# Designing a minibinder for a transporter-associated domain

The target is a transporter-associated domain-containing protein from Alphaproteobacteria.

Target sequence: MARPLFAICPAVAAVKRDDGSYLISGWMPAAEFADLLKVPLPPSRQYQTMAGFLLQQFGAIPNVGDRIDAHGWRFEILDLDGRRIDKVLATPAPEPG

Starting binder: GLIRIIIRSDMPMKPYMTYEFRGVTRVVIRVGDRYEAYVDSDNVSKRQLEDVMTVLENEYNTPVEVEQ

Computed backbone of the complex, before any changes:
Amino acid sequence: MARPLFAICPAVAAVKRDDGSYLISGWMPAAEFADLLKVPLPPSRQYQTMAGFLLQQFGAIPNVGDRIDAHGWRFEILDLDGRRIDKVLATPAPEPG
Amino acid sequence: GLIRIIIRSDMPMKPYMTYEFRGVTRVVIRVGDRYEAYVDSDNVSKRQLEDVMTVLENEYNTPVEVEQ
């Protein structure tokens, strides 16, 4: 690697909060957030990151504050960096009756 | 014509991938130390090109460049 900062970077892709929610960066790899949130992702998926997953879920480019429920979680857009989804809040969604 | 989008990312992504978003499908391939996406400008609007760029920037966590 020309710059090994990625391999030793202390950047945290997700932070667990006291209420059971997670603050997740848009760049978090899909396999990693799937393991973290215990979400079964299809093997034929076209996305590779949290942000890519959410773009597919919304079917449009979301705005800050937009929310969507999927796989037992509620995902809320907290921050955009230009047109990139930067921060996402994942909260356990209520189970429909 | 064919528009090429340069993605300068070293993230370990699949070396060949198709992605559909808002009715536009594009192919991404690994070329050396970067990724490239190709879009047929005759079949996509300016809005659809912006959507493709948005998806790529979100998937590869980096700004992308259009090369003509």
């Amino acid at each position: 690697m020309a710059r090994p900062l990625f391999a030793i970077c202390p950047a945290v892709a997700a932070v667990k909060r006291d209420d059971g929610s997670y603050l997740i960066s848009g760049w978090m790899p899909a396999a990693e957030f799937a393991d973290l949130l215990k979400v079964p992702l299809p093997p034929s998926r076209q996305y590779q990151t949290m942000a890519g997953f959410l773009l597919q879920q919304f079917g449009a480019i979301p705005n800050v504050g937009d929310r969507i429920d999927a796989h037992g979680w509620r995902f809320e857009i907290l921050d955009l960096d230009g047109r990139r989804i930067d921060k996402v809040l994942a909260t356990p969604a209520p189970e429909p009756g | 014509g064919l528009i090429r989008i340069i993605i300068r990312s070293d993230m370990p992504m699949k070396p060949y991938m198709t992605y559909e978003f808002r009715g536009v499908t594009r192919v991404v391939i690994r070329v050396g130390d970067r990724y490239e996406a190709y879009v047929d400008s005759d079949n996509v609007s300016k809005r659809q090109l912006e959507d493709v760029m948005t998806v790529l920037e979100n998937e590869y966590n980096t700004p992308v460049e259009v090369e003509q």

Every structure and outcome here comes from computation, not from an assay.

## The helix and second strand

M53Q+N61E is expected to reduce affinity sharply from the starting design. The binder's M53 only grazes target R83, while its N61 rests against target W27 and hydrogen-bonds to R84. The changed binder cannot be placed reliably, and neither change can be blamed individually. The starting design stays.

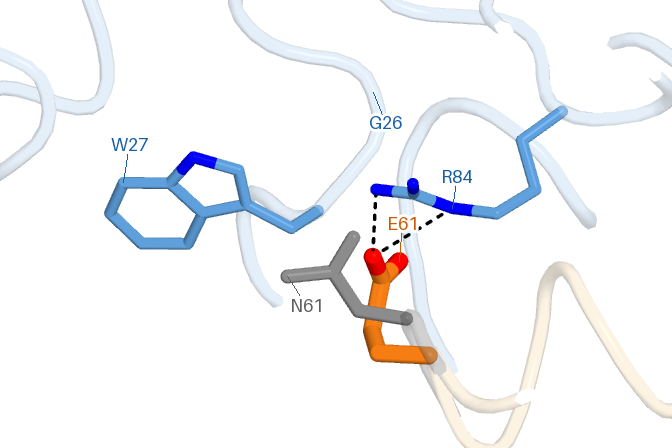
N61E near target G26, W27 and R84, with the old side chain gray, the new one orange and target residues blue. In every panel, a dashed line is a polar contact in that particular model; the text goes by what most predictions agree on, which may be fewer bonds.

M13Y+Y19Q+T54V is expected to enhance affinity and becomes the best design so far. Binder Y13 lies against target Q48, as methionine did. Q19 gives up tyrosine's contacts with target Y47, G52 and Q56, but stays beside Q46 and hydrogen-bonds to its backbone. V54 keeps threonine's contacts with target I61 and R83. Replacing a hydroxyl with a methyl may suit that greasy spot, though the credit cannot be divided.

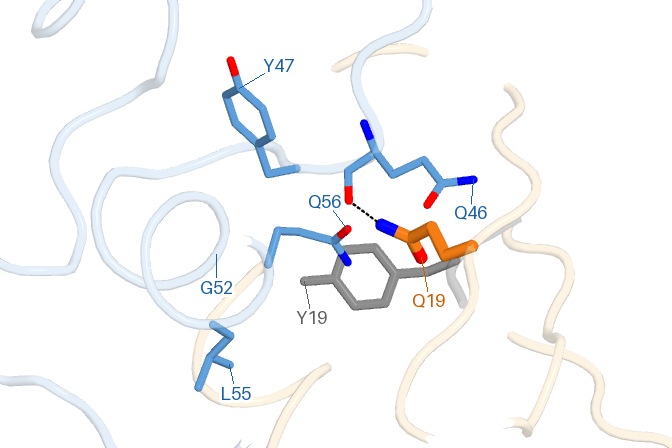
Y19Q with target Q46, Y47, G52, L55 and Q56.

With E59R+P63K, expected affinity falls steeply, and the pair is dropped. Binder E59, on the helix, sits against target Y47 and G52 and hydrogen-bonds to the backbone of Q48, whereas P63 hardly reaches target R84. No dependable complex emerges. Arginine probably fits poorly where a carboxylate can accept backbone hydrogen bonds, but the lysine may contribute too.

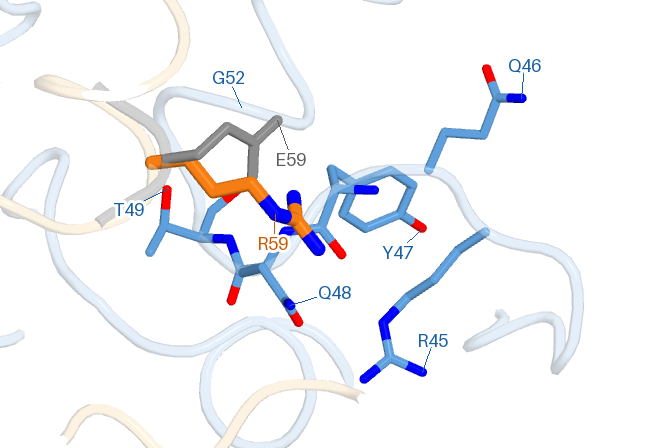
E59R, overlaid on the earlier design's pose, with target R45, Q46, Y47, Q48, T49 and G52.

Y13P+E20T+V54T is expected to reduce affinity and is set aside. Each new residue keeps its predecessor's partners on the target: P13 meets Q48, T20 bonds through its backbone to Q56, and T54 touches I61 and R83. Binder K14 and M17 lose their packing against target R45 and Q46, respectively, perhaps because proline reshapes the preceding loop.

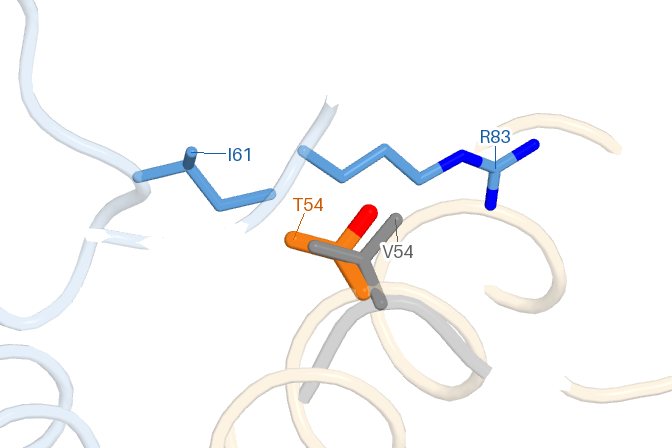
V54T beside target I61 and R83.

Expected affinity also drops with T18I+N43R, which is not kept. Binder residue 18 retains its backbone hydrogen bond to target Q46, and residue 43 has no lasting contact either way. The losses lie elsewhere, including binder E20's bond to target Q56 and E59's packing against Y47, suggesting an indirect effect.

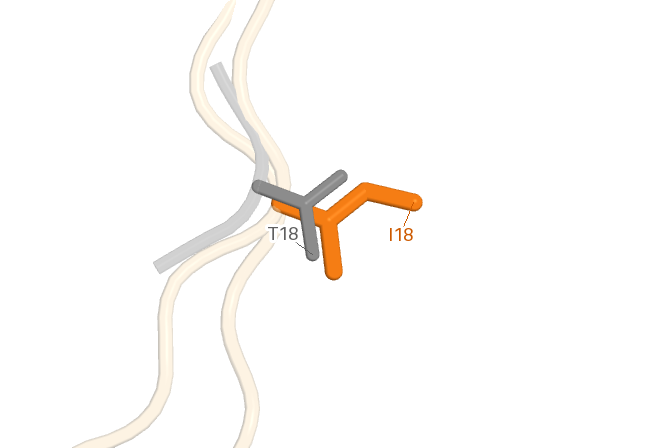
T18I, with no target residue close enough to draw.

## The loops and the helix's end

K14P+R22K is expected to enhance affinity, making it the best design so far. Binder K14 hydrogen-bonded to the backbone of target P43, but also brought its positive charge close to R45. Proline gives up both and just brushes Q48. Binder K22 settles against target G59, which arginine scarcely reached. Relief of repulsion is a plausible explanation, although the changes are not separated.

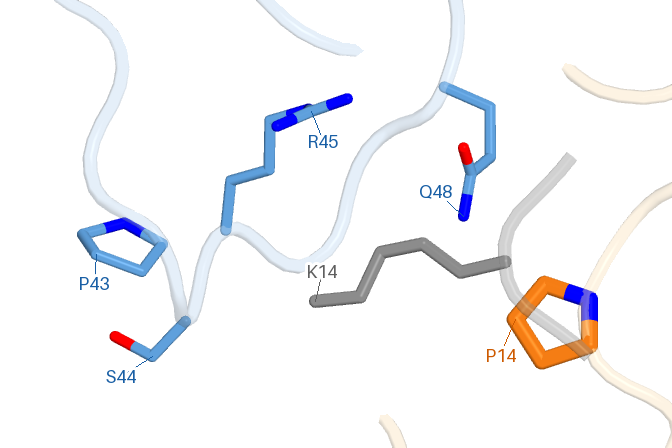
K14P with target P43, S44, R45 and Q48.

A large loss of affinity is expected from D51N+N61E+P63M, so it is discarded. Binder D51 only skims target I61, and P63 has no stable partner, leaving N61's contacts with target W27 and R84 as the main ones at stake. The binding arrangement becomes uncertain. Glutamate might seem a natural partner for R84, yet both designs containing it fare badly, each with other changes alongside.

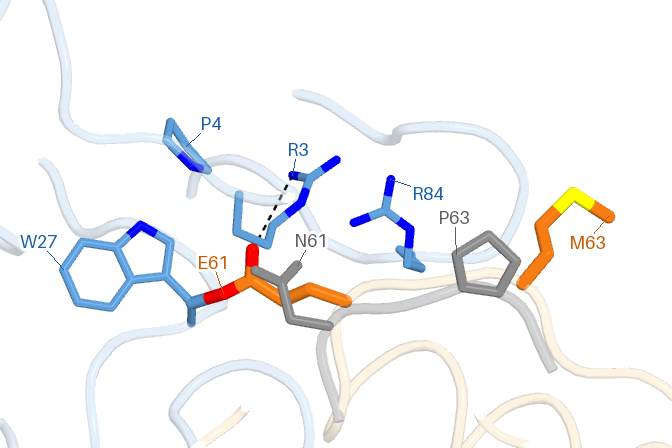
N61E and P63M with target R3, P4, W27 and R84.

E20D+N58G is likewise expected to cut affinity severely and is left behind. Binder E20 bonds to target Q46 and Q56 through its backbone, which aspartate could in principle preserve. N58 nestles among target A51, L55 and R84 and hydrogen-bonds to the backbones of R83 and I85. No reliable complex is predicted, and glycine is the likelier cause, since it removes that amide and tends to loosen helices.

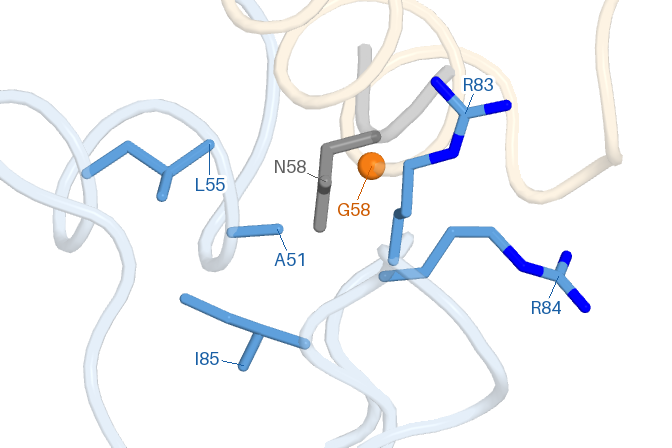
N58G among target A51, L55, R83, R84 and I85.

E59D on its own is expected to reduce affinity, so glutamate stays. Aspartate preserves the charge and the hydrogen bonds to target Q48 and T49, but misses the backbone of G52. Binder F21 also loses touch with target I61. The shorter side chain may make it harder for the helix to sit well.

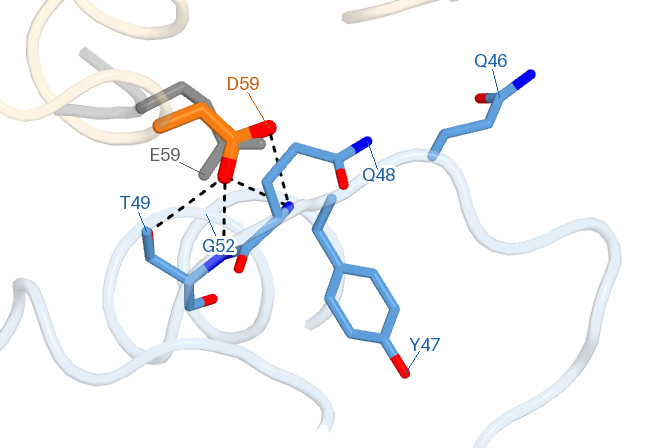
E59D with target Q46, Y47, Q48, T49 and G52.

## The hydrophobic patch and its surroundings

K22Y+V55I lowers expected affinity and is not carried forward. Where lysine met only target G59, binder Y22 also lies against L55 and A60 and hydrogen-bonds to their backbones. Binder I55 meets target L55, as valine did. However, binder F21 leaves target G59 and A60 for Q46, Y47 and Q56, and E20 loses its Q56 bond. The added contacts seem to come at the price of displacing the phenylalanine.

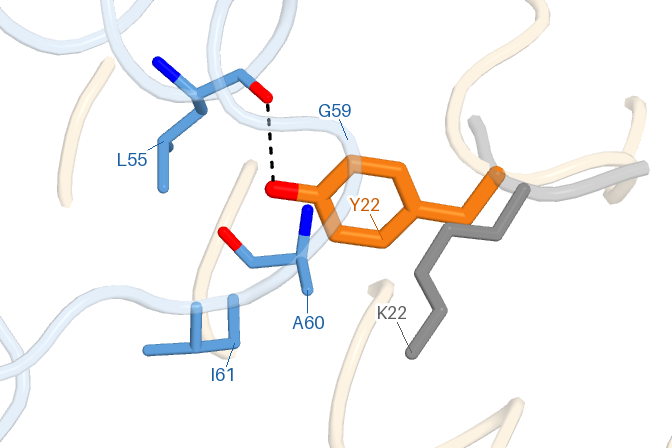
K22Y with target L55, G59, A60 and I61.

V64P is expected to reduce affinity greatly, and valine stays. Binder V64 has no persistent target contact, yet with proline the complex can no longer be modelled confidently. Proline could constrain the backbone beyond the helix, but the contacts do not explain the result.

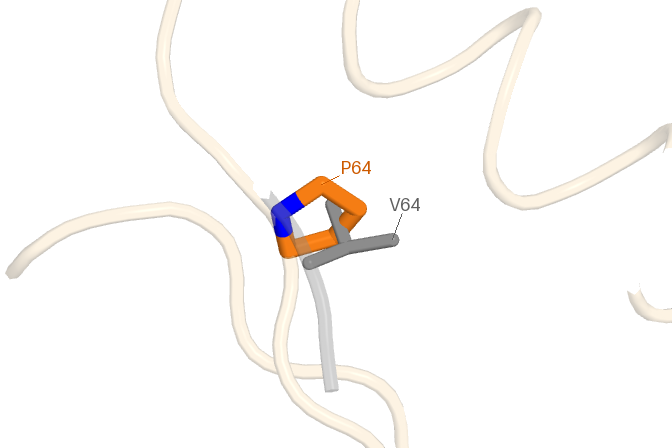
V64P, with no target residue near enough to show.

For F21L, the expectation is reduced affinity, and the change is dropped. The binder's phenylalanine covers target L55, G59, A60 and I61, while leucine holds none of them steadily. Binder V55 loses target L55 too, and hydrogen bonds from E20 and E59 disappear. Hydrophobicity alone appears insufficient: this patch probably needs the ring's breadth and reach.

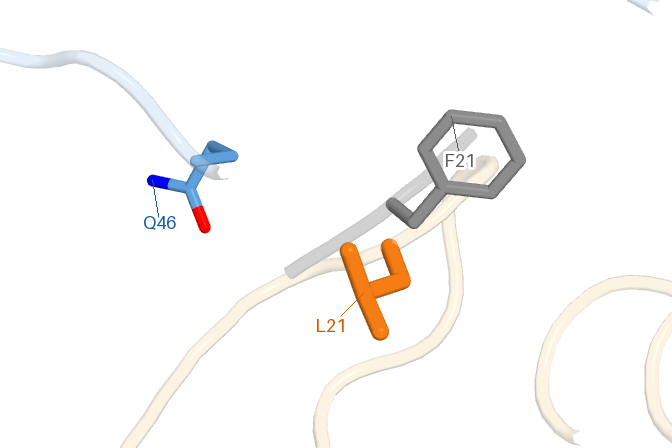
F21L near target Q46, with the old binder overlaid on the new pose.

## The rim and the Q48 loop

R26W+V64P is expected to enhance affinity, and both changes enter the best design so far. Binder R26, on the third strand, only grazed target Q46, and neither new residue makes a lasting contact. Since V64P alone fared so badly, tryptophan makes the difference in this background, perhaps through the binder's own fold. The interface contacts offer no explanation.

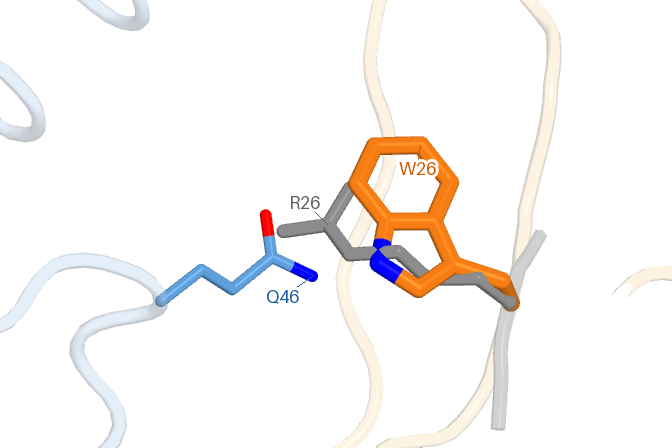
R26W near target Q46.

Expected affinity rises again with N61Q, which is kept. By now binder N61 hydrogen-bonds to target R84 but no longer rests against W27, whereas glutamine does both. Its extra methylene probably supplies the reach while preserving a neutral amide, which the similarly sized glutamate lacks.

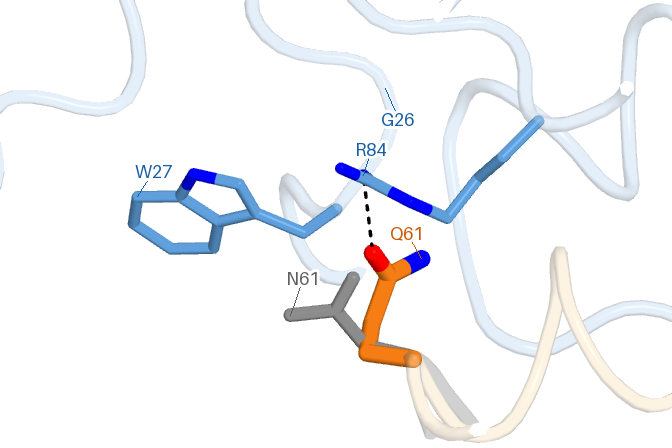
N61Q with target G26, W27 and R84.

E59D, made in this newer background, is expected to reduce affinity sharply and is dropped. Aspartate matches glutamate's contacts with target Y47, Q48 and T49, and neither bonds to G52 here, so that bond cannot be the whole story. Binder M17 loses target Q46, and F21 again loses I61. A shorter side chain may hold the same partners only by shifting the rest of the binder.

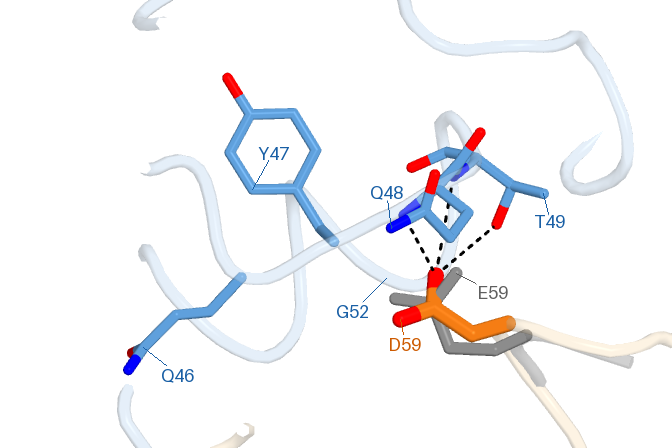
E59D in the newer background, with target Q46, Y47, Q48, T49 and G52.

Y13H is expected to enhance affinity and is kept. Histidine lies against target Q48 just as tyrosine did, and binder E59 regains its hydrogen bond to the backbone of target G52. The smaller ring may let the neighboring helix settle more closely.

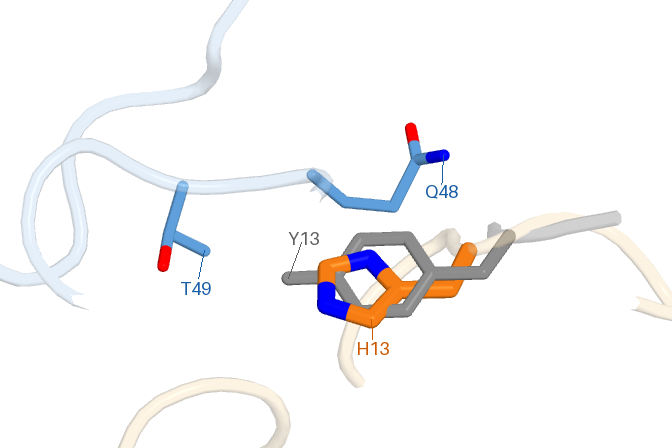
Y13H beside target Q48 and T49.

## What the target wants

This design is the best overall, with a confidently modelled interface and predicted affinity far above the start. It carries M13H+K14P+Y19Q+R22K+R26W+T54V+N61Q+V64P.

Final binder: GLIRIIIRSDMPHPPYMTQEFKGVTWVVIRVGDRYEAYVDSDNVSKRQLEDVMVVLENEYQTPPEVEQ

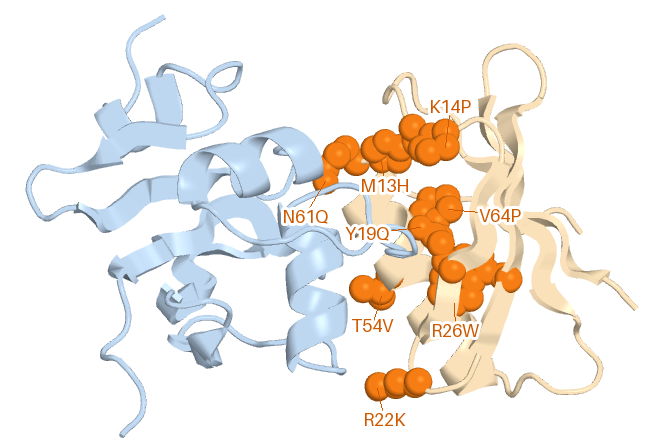
The final complex, with the target pale blue, the binder pale orange and side chains that differ from the start as orange spheres.

The predictions favor a helix presenting two polar anchors. Binder position 59 needs glutamate, rather than the shorter aspartate, to engage the backbone of target Q48, T49 and G52. Asparagine at 58 appears suited to the backbone of target R83 and I85, though it was never changed alone. Just beyond, glutamine at 61 spans target W27 and R84.

On the binder's second strand, the predictions favor phenylalanine at 21 over target L55, G59 and A60, with E20's backbone bonded to target Q56. Binder V54 and V55 add compact hydrophobic contacts with target I61 and L55, while H13, P14 and M17 gather around target Q48.

The changes to avoid are shortening 59, shrinking 21 and introducing proline at 64 without W26. Less certainly, because they were only assessed in combinations, the predictions disfavor arginine at 59, glycine at 58, glutamate at 61, a positive charge near target R45, and extra bulk that pushes F21 off its patch.